Client: The target is large ribosomal subunit protein uL18 from the Patescibacteria group: MLKRYFNSQQRRKVSTRMKIKKHSVLPRLSVFRSNKYMSAQIIDDKKGVTIAGARDKSAETVGTQIATAAIKAGIKKIVFDRGSYQYHGRVKQLADAARKAGLKF

The starting design is a minibinder of 89 residues: DEYLKNLDPEEILRKMQRHFKEEEKSGKVRLKKVKILESDDPDFLILQITMSIRGGPPRRLRIAIPKKDATIESVAEQAVGMIEDILNQ

The predicted pose of the binder on its target:
Amino acid sequence: MLKRYFNSQQRRKVSTRMKIKKHSVLPRLSVFRSNKYMSAQIIDDKKGVTIAGARDKSAETVGTQIATAAIKAGIKKIVFDRGSYQYHGRVKQLADAARKAGLKF
Amino acid sequence: DEYLKNLDPEEILRKMQRHFKEEEKSGKVRLKKVKILESDDPDFLILQITMSIRGGPPRRLRIAIPKKDATIESVAEQAVGMIEDILNQ
């Protein structure tokens, strides 16, 4: 029996991805956070490709940028994938800005 | 409008290809084309990159980049960072 678990971030990421797979009709807005940058991608899981991306130091800027790029690609509805991150702070700021800029989720 | 005069897509592509020289030789990434598109938000331009990753299907990646203070160097650097993030996932 495997007793070793991934850290809490990895476990939350796996749980979120399982829920997204149940609704995999829509493109996925996936986020990544580093020390200096927030990154976001919109991924079409059916085609296995990233369709839009944004990267900036400011989470709010990334939210606006990813929504702008997605709309240029003809995408307005997505599923938000916070991965292993908690939904607050910079992750929430990104999501709020993306909604304000016209993405629906 | 004026930002387009200073942003040559072919030069942006060449700077990106120099960064990914080894990755292109090994087939990890292939950068085919860069275009600059207008966006619905007047504060941003859209950089569209036609590329493939690890021999996967070709894709058109779109990145929204602020027009303010944009240069060939800054746009290329931002595109490189985004592609590196994609490769590390």
């Amino acid at each position: 029996m495997l007793k070793r678990y991934f850290n809490s971030q990895q476990r939350r990421k796996v749980s979120t991805r399982m829920k997204i797979k149940k609704h995999s009709v829509l493109p996925r807005l996936s986020v990544f956070r580093s020390n200096k940058y927030m990154s976001a991608q919109i991924i079409d899981d059916k085609k296995g490709v990233t369709i839009a991306g944004a990267r900036d130091k400011s989470a709010e800027t990334v939210g606006t940028q990813i929504a702008t790029a997605a709309i240029k690609a003809g995408i307005k509805k997505i599923v938000f994938d916070r991965g292993s991150y908690q939904y607050h702070g910079r992750v929430k700021q990104l999501a709020d800005a993306a909604r304000k800029a016209g993405l629906k989720f | 409008d004026e930002y387009l005069k200073n942003l040559d897509p072919e030069e942006i592509l060449r700077k990106m290809q120099r960064h990914f020289k080894e990755e292109e030789k090994s087939g990890k990434v292939r950068l085919k084309k860069v275009k600059i598109l207008e966006s619905d938000d007047p504060d941003f331009l859209i950089l569209q990159i036609t590329m493939s990753i690890r021999g996967g299907p070709p894709r058109r990646l779109r990145i929204a980049i602020p027009k303010k203070d944009a240069t060939i160097e800054s746009v290329a650097e931002q595109a490189v960072g985004m592609i590196e993030d994609i490769l590390n996932q």

Where do they meet?

Consultant: The binder's third strand pairs with the target strand carrying I51 and G53. On one side, its first two strands lie against the target helix spanning T64 to A73. On the other, its third helix covers the target's sheet around S39, Q41 and R55. All structures and outcomes here come from computed models and their comparison, not from measurement.

Client: Call the best design at any point the parent. What does M to D at position 82 do to it?

Consultant: That mutant is predicted to bind far worse. M82, in the binder's third helix, rests on target Q41, G53 and A54, and with aspartate there is no reliable placement for the binder. A short, charged side chain probably cannot cover this patch, and is costly to remove from water.

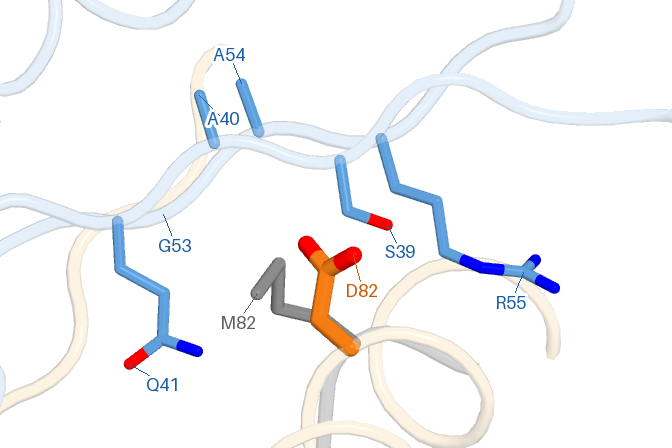
M to D at position 82, overlaid on the parent's pose, with the old side chain gray, the new one orange, and target S39, Q41, G53, A54 and R55 blue. Throughout, dashed lines are the polar contacts of just the one model drawn; the description keeps to bonds found in a majority of the models.

Client: What about L to R at position 37?

Consultant: Predicted binding is much worse. L37, in the binder's first strand, leans on target K72, and the mutant's position on the target is uncertain. Leucine suits the hydrocarbon stem of a lysine, whereas arginine may repel its positive tip.

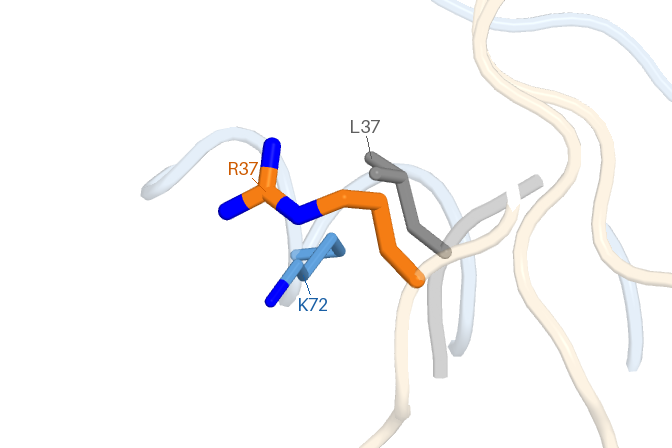
L to R at position 37, with target K72.

Client: And L to E at position 61?

Consultant: It is expected to bind far worse. L61, on the binder's pairing strand, sits against target A52, and glutamate leaves no trustworthy arrangement to inspect. The likely problem is that alanine's methyl group offers nothing to offset a buried charge.

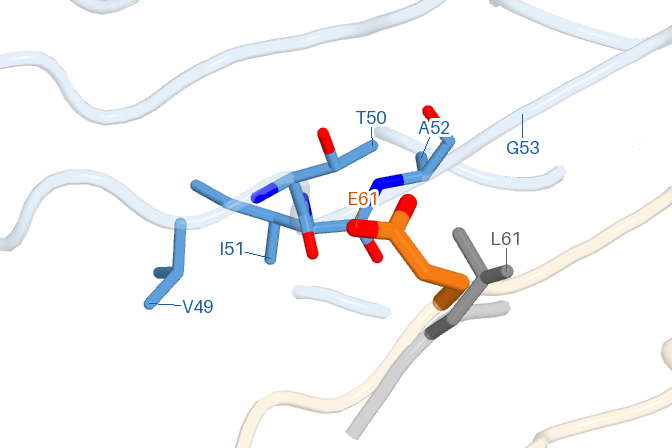
L to E at position 61, overlaid on the parent's pose, with target V49 through G53.

Client: How does R to K at position 62 fare?

Consultant: The prediction is worse binding. Binder R62 joins the two strands through backbone hydrogen bonds with target I51 and G53, and also lies against target K72 and A73. The lysine mutant cannot be placed with confidence, so the cause is unclear, though keeping the positive charge is evidently not enough.

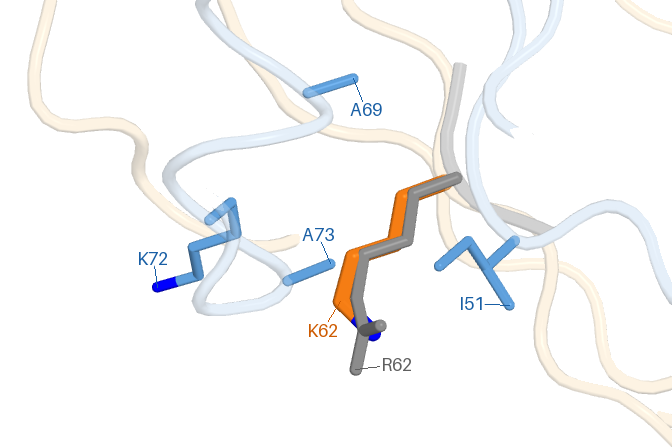
R to K at position 62, with target I51, A69, K72 and A73.

Client: What happens with F to H at position 44?

Consultant: Modelled binding gets much worse. F44, in the binder's second strand, covers target T64 and Q65, and the histidine mutant has no well-defined bound position. A more polar ring may sit poorly on this end of the helix, but that is tentative.

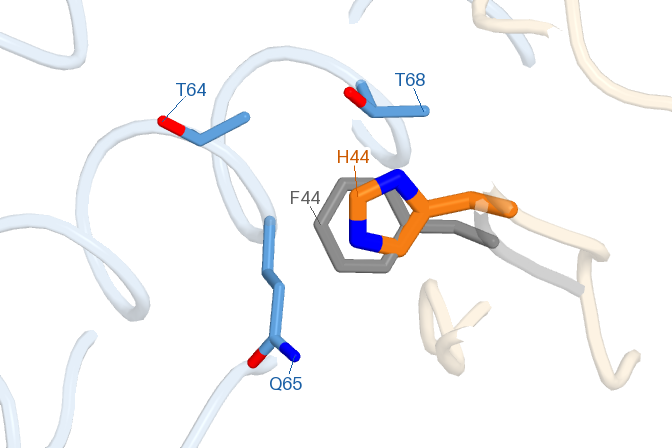
F to H at position 44, with target T64, Q65 and T68.

Client: And M to R at position 51?

Consultant: This mutant is predicted to bind far better, and it becomes the parent. M51, in the binder's second strand, has no consistent contact with the target, while arginine hydrogen bonds to the backbone of target T50. Its long reach and hydrogen bond donors plausibly add an anchor beside the paired strands. Elsewhere, binder R59 comes near the similarly charged target K47, and binder A64 loses contact with target T68.

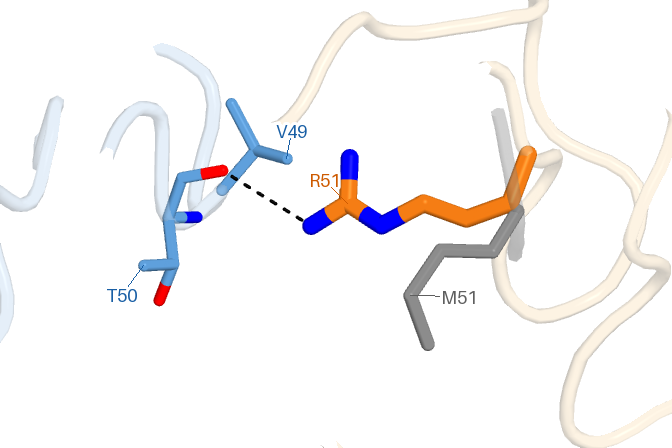
M to R at position 51, with target V49 and T50.

Client: With R51 in place, what does G to W at position 81 do?

Consultant: It is predicted to bind worse. G81, in the binder's third helix, only grazes target R55. Tryptophan spreads over target S39, Q41, G53, A54 and R55 and adds a backbone hydrogen bond with Q41, but the binder sits differently. Making room for the ring may disturb the wider fit, so more contact at one residue need not help.

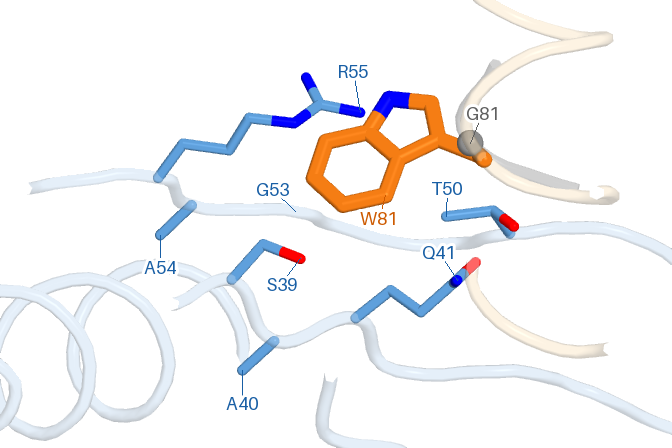
G to W at position 81, with the parent overlaid on the mutant's pose beside target S39, Q41, G53, A54 and R55.

Client: What about I to E at position 65?

Consultant: Far worse binding is predicted. Either side chain, on the binder's third strand, merely brushes target Q65, so the local contact explains little. However, binder I46 loses its contact with target A69, and binder Q89 its hydrogen bond to target Q41. The isoleucine may support the binder's own shape.

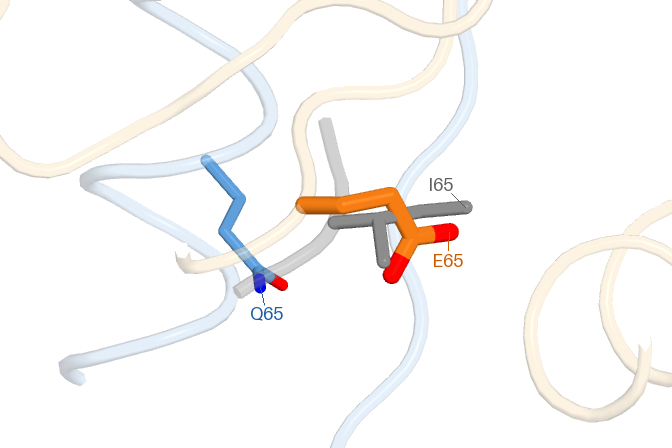
I to E at position 65, with target Q65.

Client: How does I to F at position 86 come out?

Consultant: It comes out much worse in predicted binding. I86, in the binder's third helix, nestles against target Q41 and T50, and the mutant yields no dependable complex. Both side chains are hydrophobic, which suggests that the larger, flat ring is a poor fit.

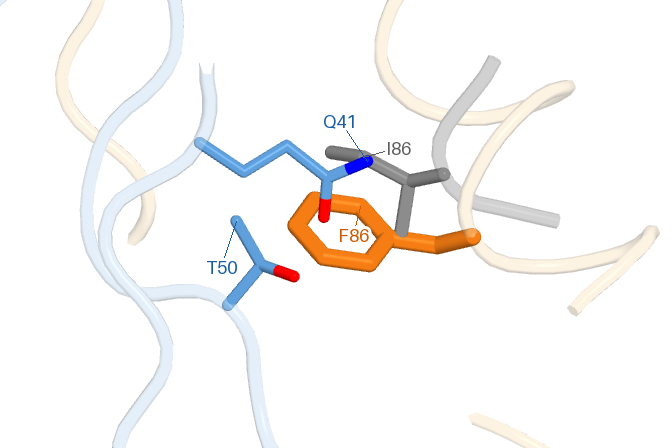
I to F at position 86, overlaid on the parent's pose, with target Q41 and T50.

Client: And R to L at position 62?

Consultant: That one is predicted to bind better, so L62 joins R51 in the parent. Leucine keeps the backbone hydrogen bonds to target I51 and G53 and the contact with K72 and A73, giving up arginine's hydrogen bond to the K72 backbone. A compact, neutral side chain may suit the neighbourhood of that lysine better than either arginine or lysine does.

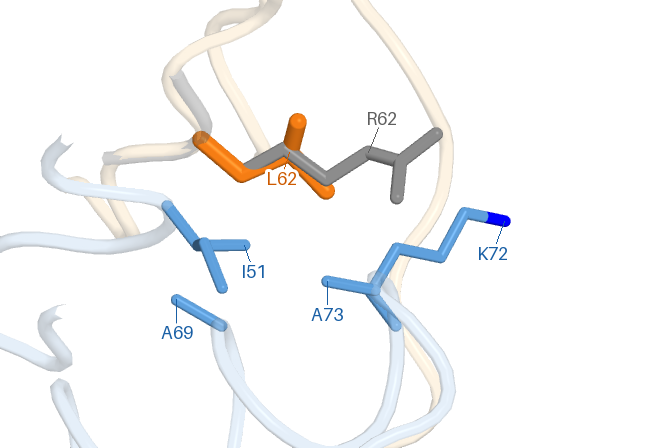
R to L at position 62, with target I51, A69, K72 and A73.

Client: What does L to R at position 37 do on this parent?

Consultant: It is again expected to bind worse, though the drop is smaller. Here arginine lies against target K72 as leucine does, but brings the two positive charges close together. That supports repulsion as the explanation on both parents.

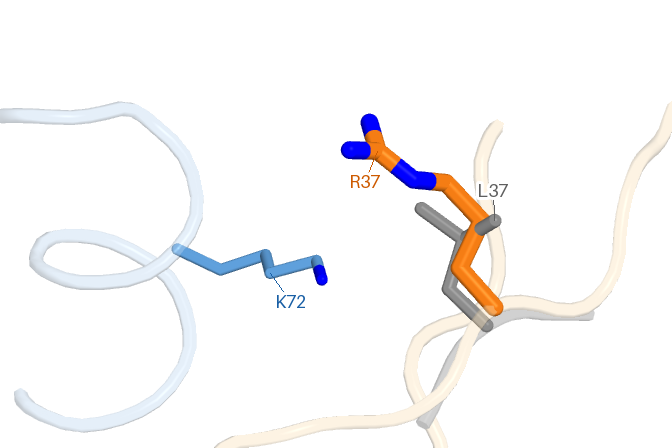
L to R at position 37, drawn beside target K72.

Client: What about M to Q at position 82?

Consultant: Computed binding is far worse. Methionine's fit over target Q41, G53 and A54 gives way to an uncertain placement. Glutamine is neutral and about as long as methionine, so together with the aspartate result, this points to a need for nonpolar surface.

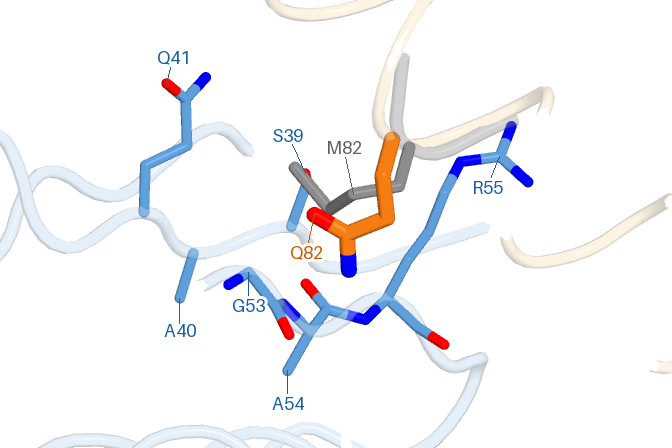
M to Q at position 82, overlaid on the parent's pose, with target S39, Q41, G53, A54 and R55.

Client: And R to D at position 59?

Consultant: Predicted binding is about the same, and the parent stays. R59, on the binder's third strand, touches target V49 and K47, close to the lysine's charge. Aspartate keeps only the V49 contact. Relief from repulsion may roughly cancel the lost packing.

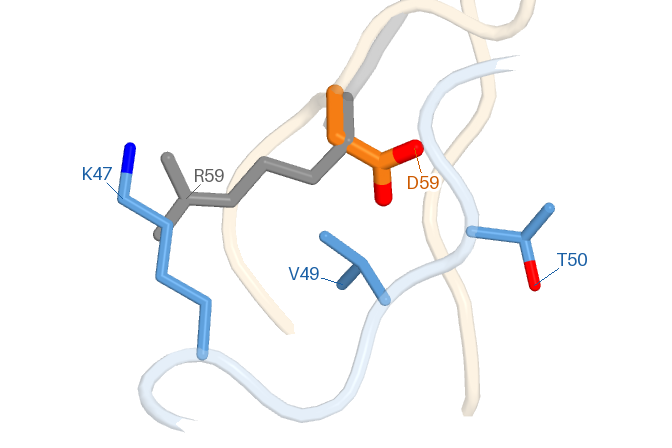
R to D at position 59, with target K47, V49 and T50.

Client: How does F to S at position 44 fare?

Consultant: Modelled binding is essentially unchanged, so the swap is not kept. Serine gives up the ring's contact with target T64 and only skims Q65. Meanwhile binder D41 meets target T68, and binder A64 gains a backbone hydrogen bond with target G53, which may compensate. The ring is thus dispensable in this parent, and the histidine result may reflect that particular side chain or the earlier parent.

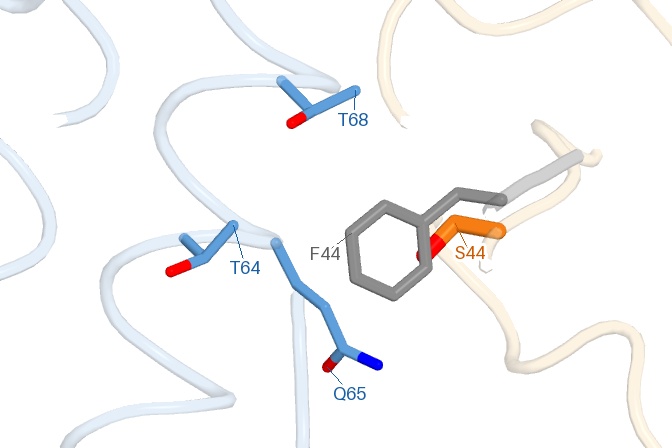
F to S at position 44, with target T64, Q65 and T68.

Client: What happens with G to R at position 81?

Consultant: It is predicted to bind about as well as the parent, which keeps its glycine. Arginine lies along target R55, which glycine hardly reaches, with no net benefit. A flexible chain may be easier to accommodate here than tryptophan's rigid ring.

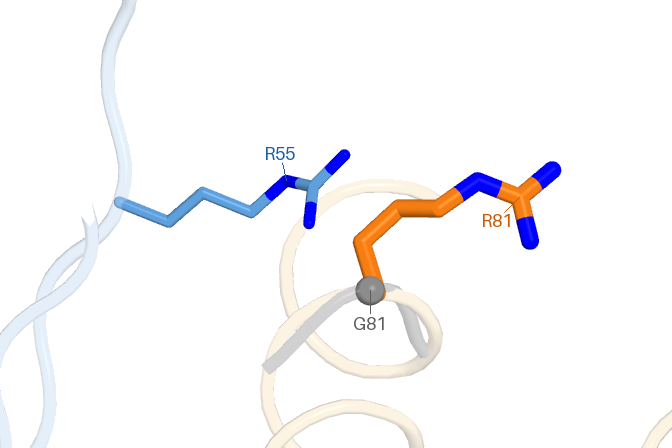
G to R at position 81, with target R55.

Client: And L to M at position 61?

Consultant: Worse binding is expected. In this parent, leucine contacts target T50 and A52, whereas methionine contacts T50 and I51. Binder A64 regains target T68, but binder I46, R59 and I86 lose their packing against target A69, K47 and Q41, respectively. Leucine's branched shape seems to matter as well as its hydrophobicity.

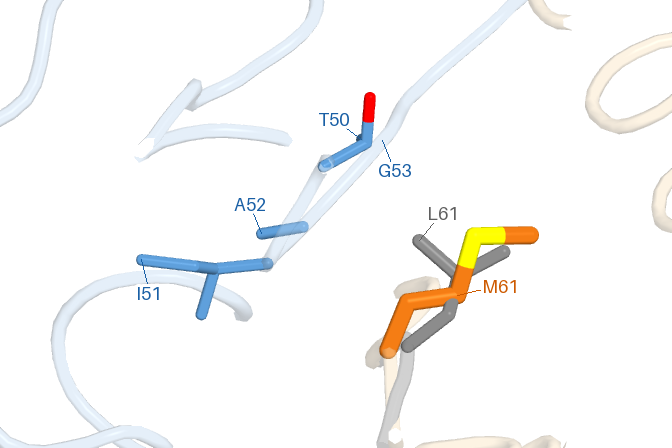
L to M at position 61, with target T50, I51, A52 and G53.

Client: What about I to L at position 63?

Consultant: The mutant is predicted to bind worse. Isoleucine, on the binder's third strand, scarcely meets target G53. Leucine settles against it, but binder I46 loses contact with target A69. Moving the branch point may nudge the binder's sheet away from the target helix.

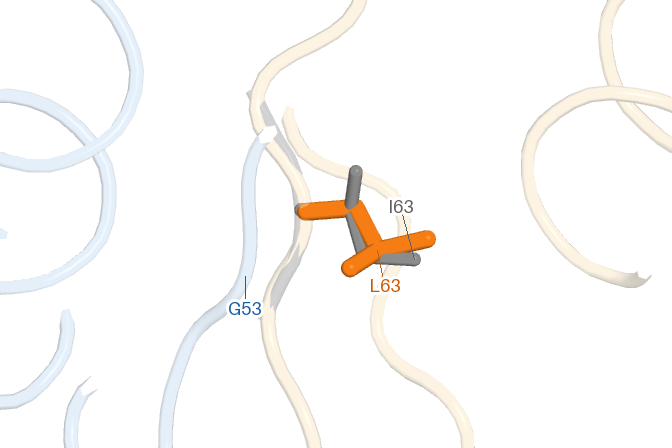
I to L at position 63, with target G53.

Client: And R to F at position 59?

Consultant: This swap makes predicted binding worse. Phenylalanine keeps the contact with target V49 but not K47, and binder R51 loses its hydrogen bond to the backbone of target T50. Aspartate also gives up K47 without a net penalty, so the disturbed R51 bond is the likelier cause.

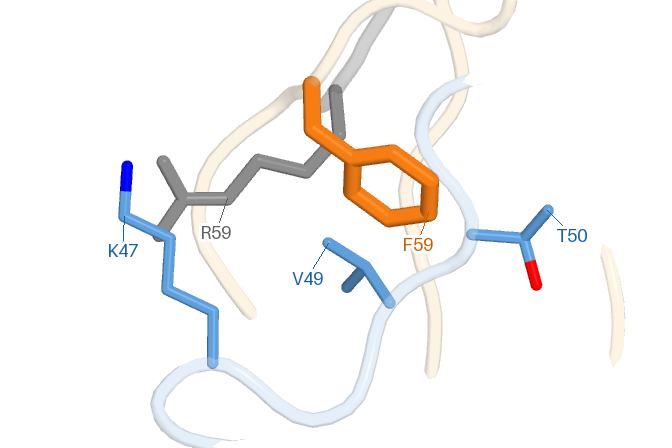
R to F at position 59, with target K47, V49 and T50.

Client: Which design is best overall?

Consultant: The one carrying M to R at position 51 and R to L at position 62. It is predicted to bind far better than the starting design, with a confidently modelled interface. Its sequence is: DEYLKNLDPEEILRKMQRHFKEEEKSGKVRLKKVKILESDDPDFLILQITRSIRGGPPRRLLIAIPKKDATIESVAEQAVGMIEDILNQ

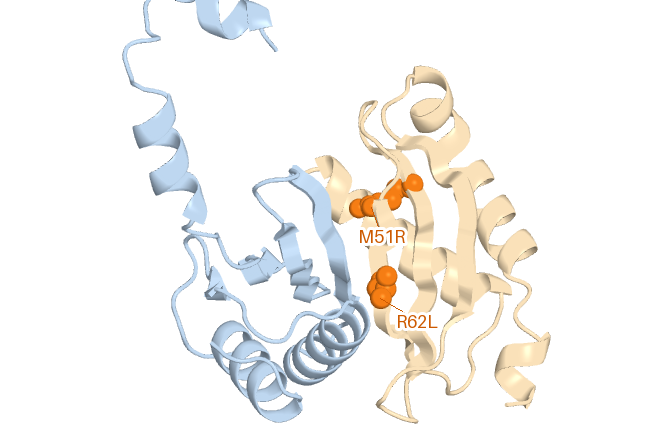
The whole final complex, with the target pale blue, the binder pale orange, and binder R51 and L62 as orange spheres.

Client: So what does this target want from a binder?

Consultant: The predictions favor a strand paired with target I51 and G53, with leucine rather than a positive residue at binder position 62, and an arginine at binder position 51 reaching the backbone of target T50. Over the target's sheet, they favor well-fitted nonpolar side chains: binder L61, M82 and I86. Against target K72, they prefer leucine to arginine at binder position 37. Binder I63 and I65 appear worth keeping despite little direct contact.

Other contacts are present but untested by swaps. Binder I46 rests on the target helix, E38 makes a backbone hydrogen bond with target K72, D85 hydrogen bonds to target S39 and forms a salt bridge with target R55, and Q89 hydrogen bonds to target Q41.

The binder has some latitude for serine at 44, aspartate at 59 or arginine at 81. The predictions argue against polar residues at 82, negative charge at 61 or 65, positive charge beside target K72, bulky rings at 59, 81 or 86, and, at least on the starting design, histidine at 44.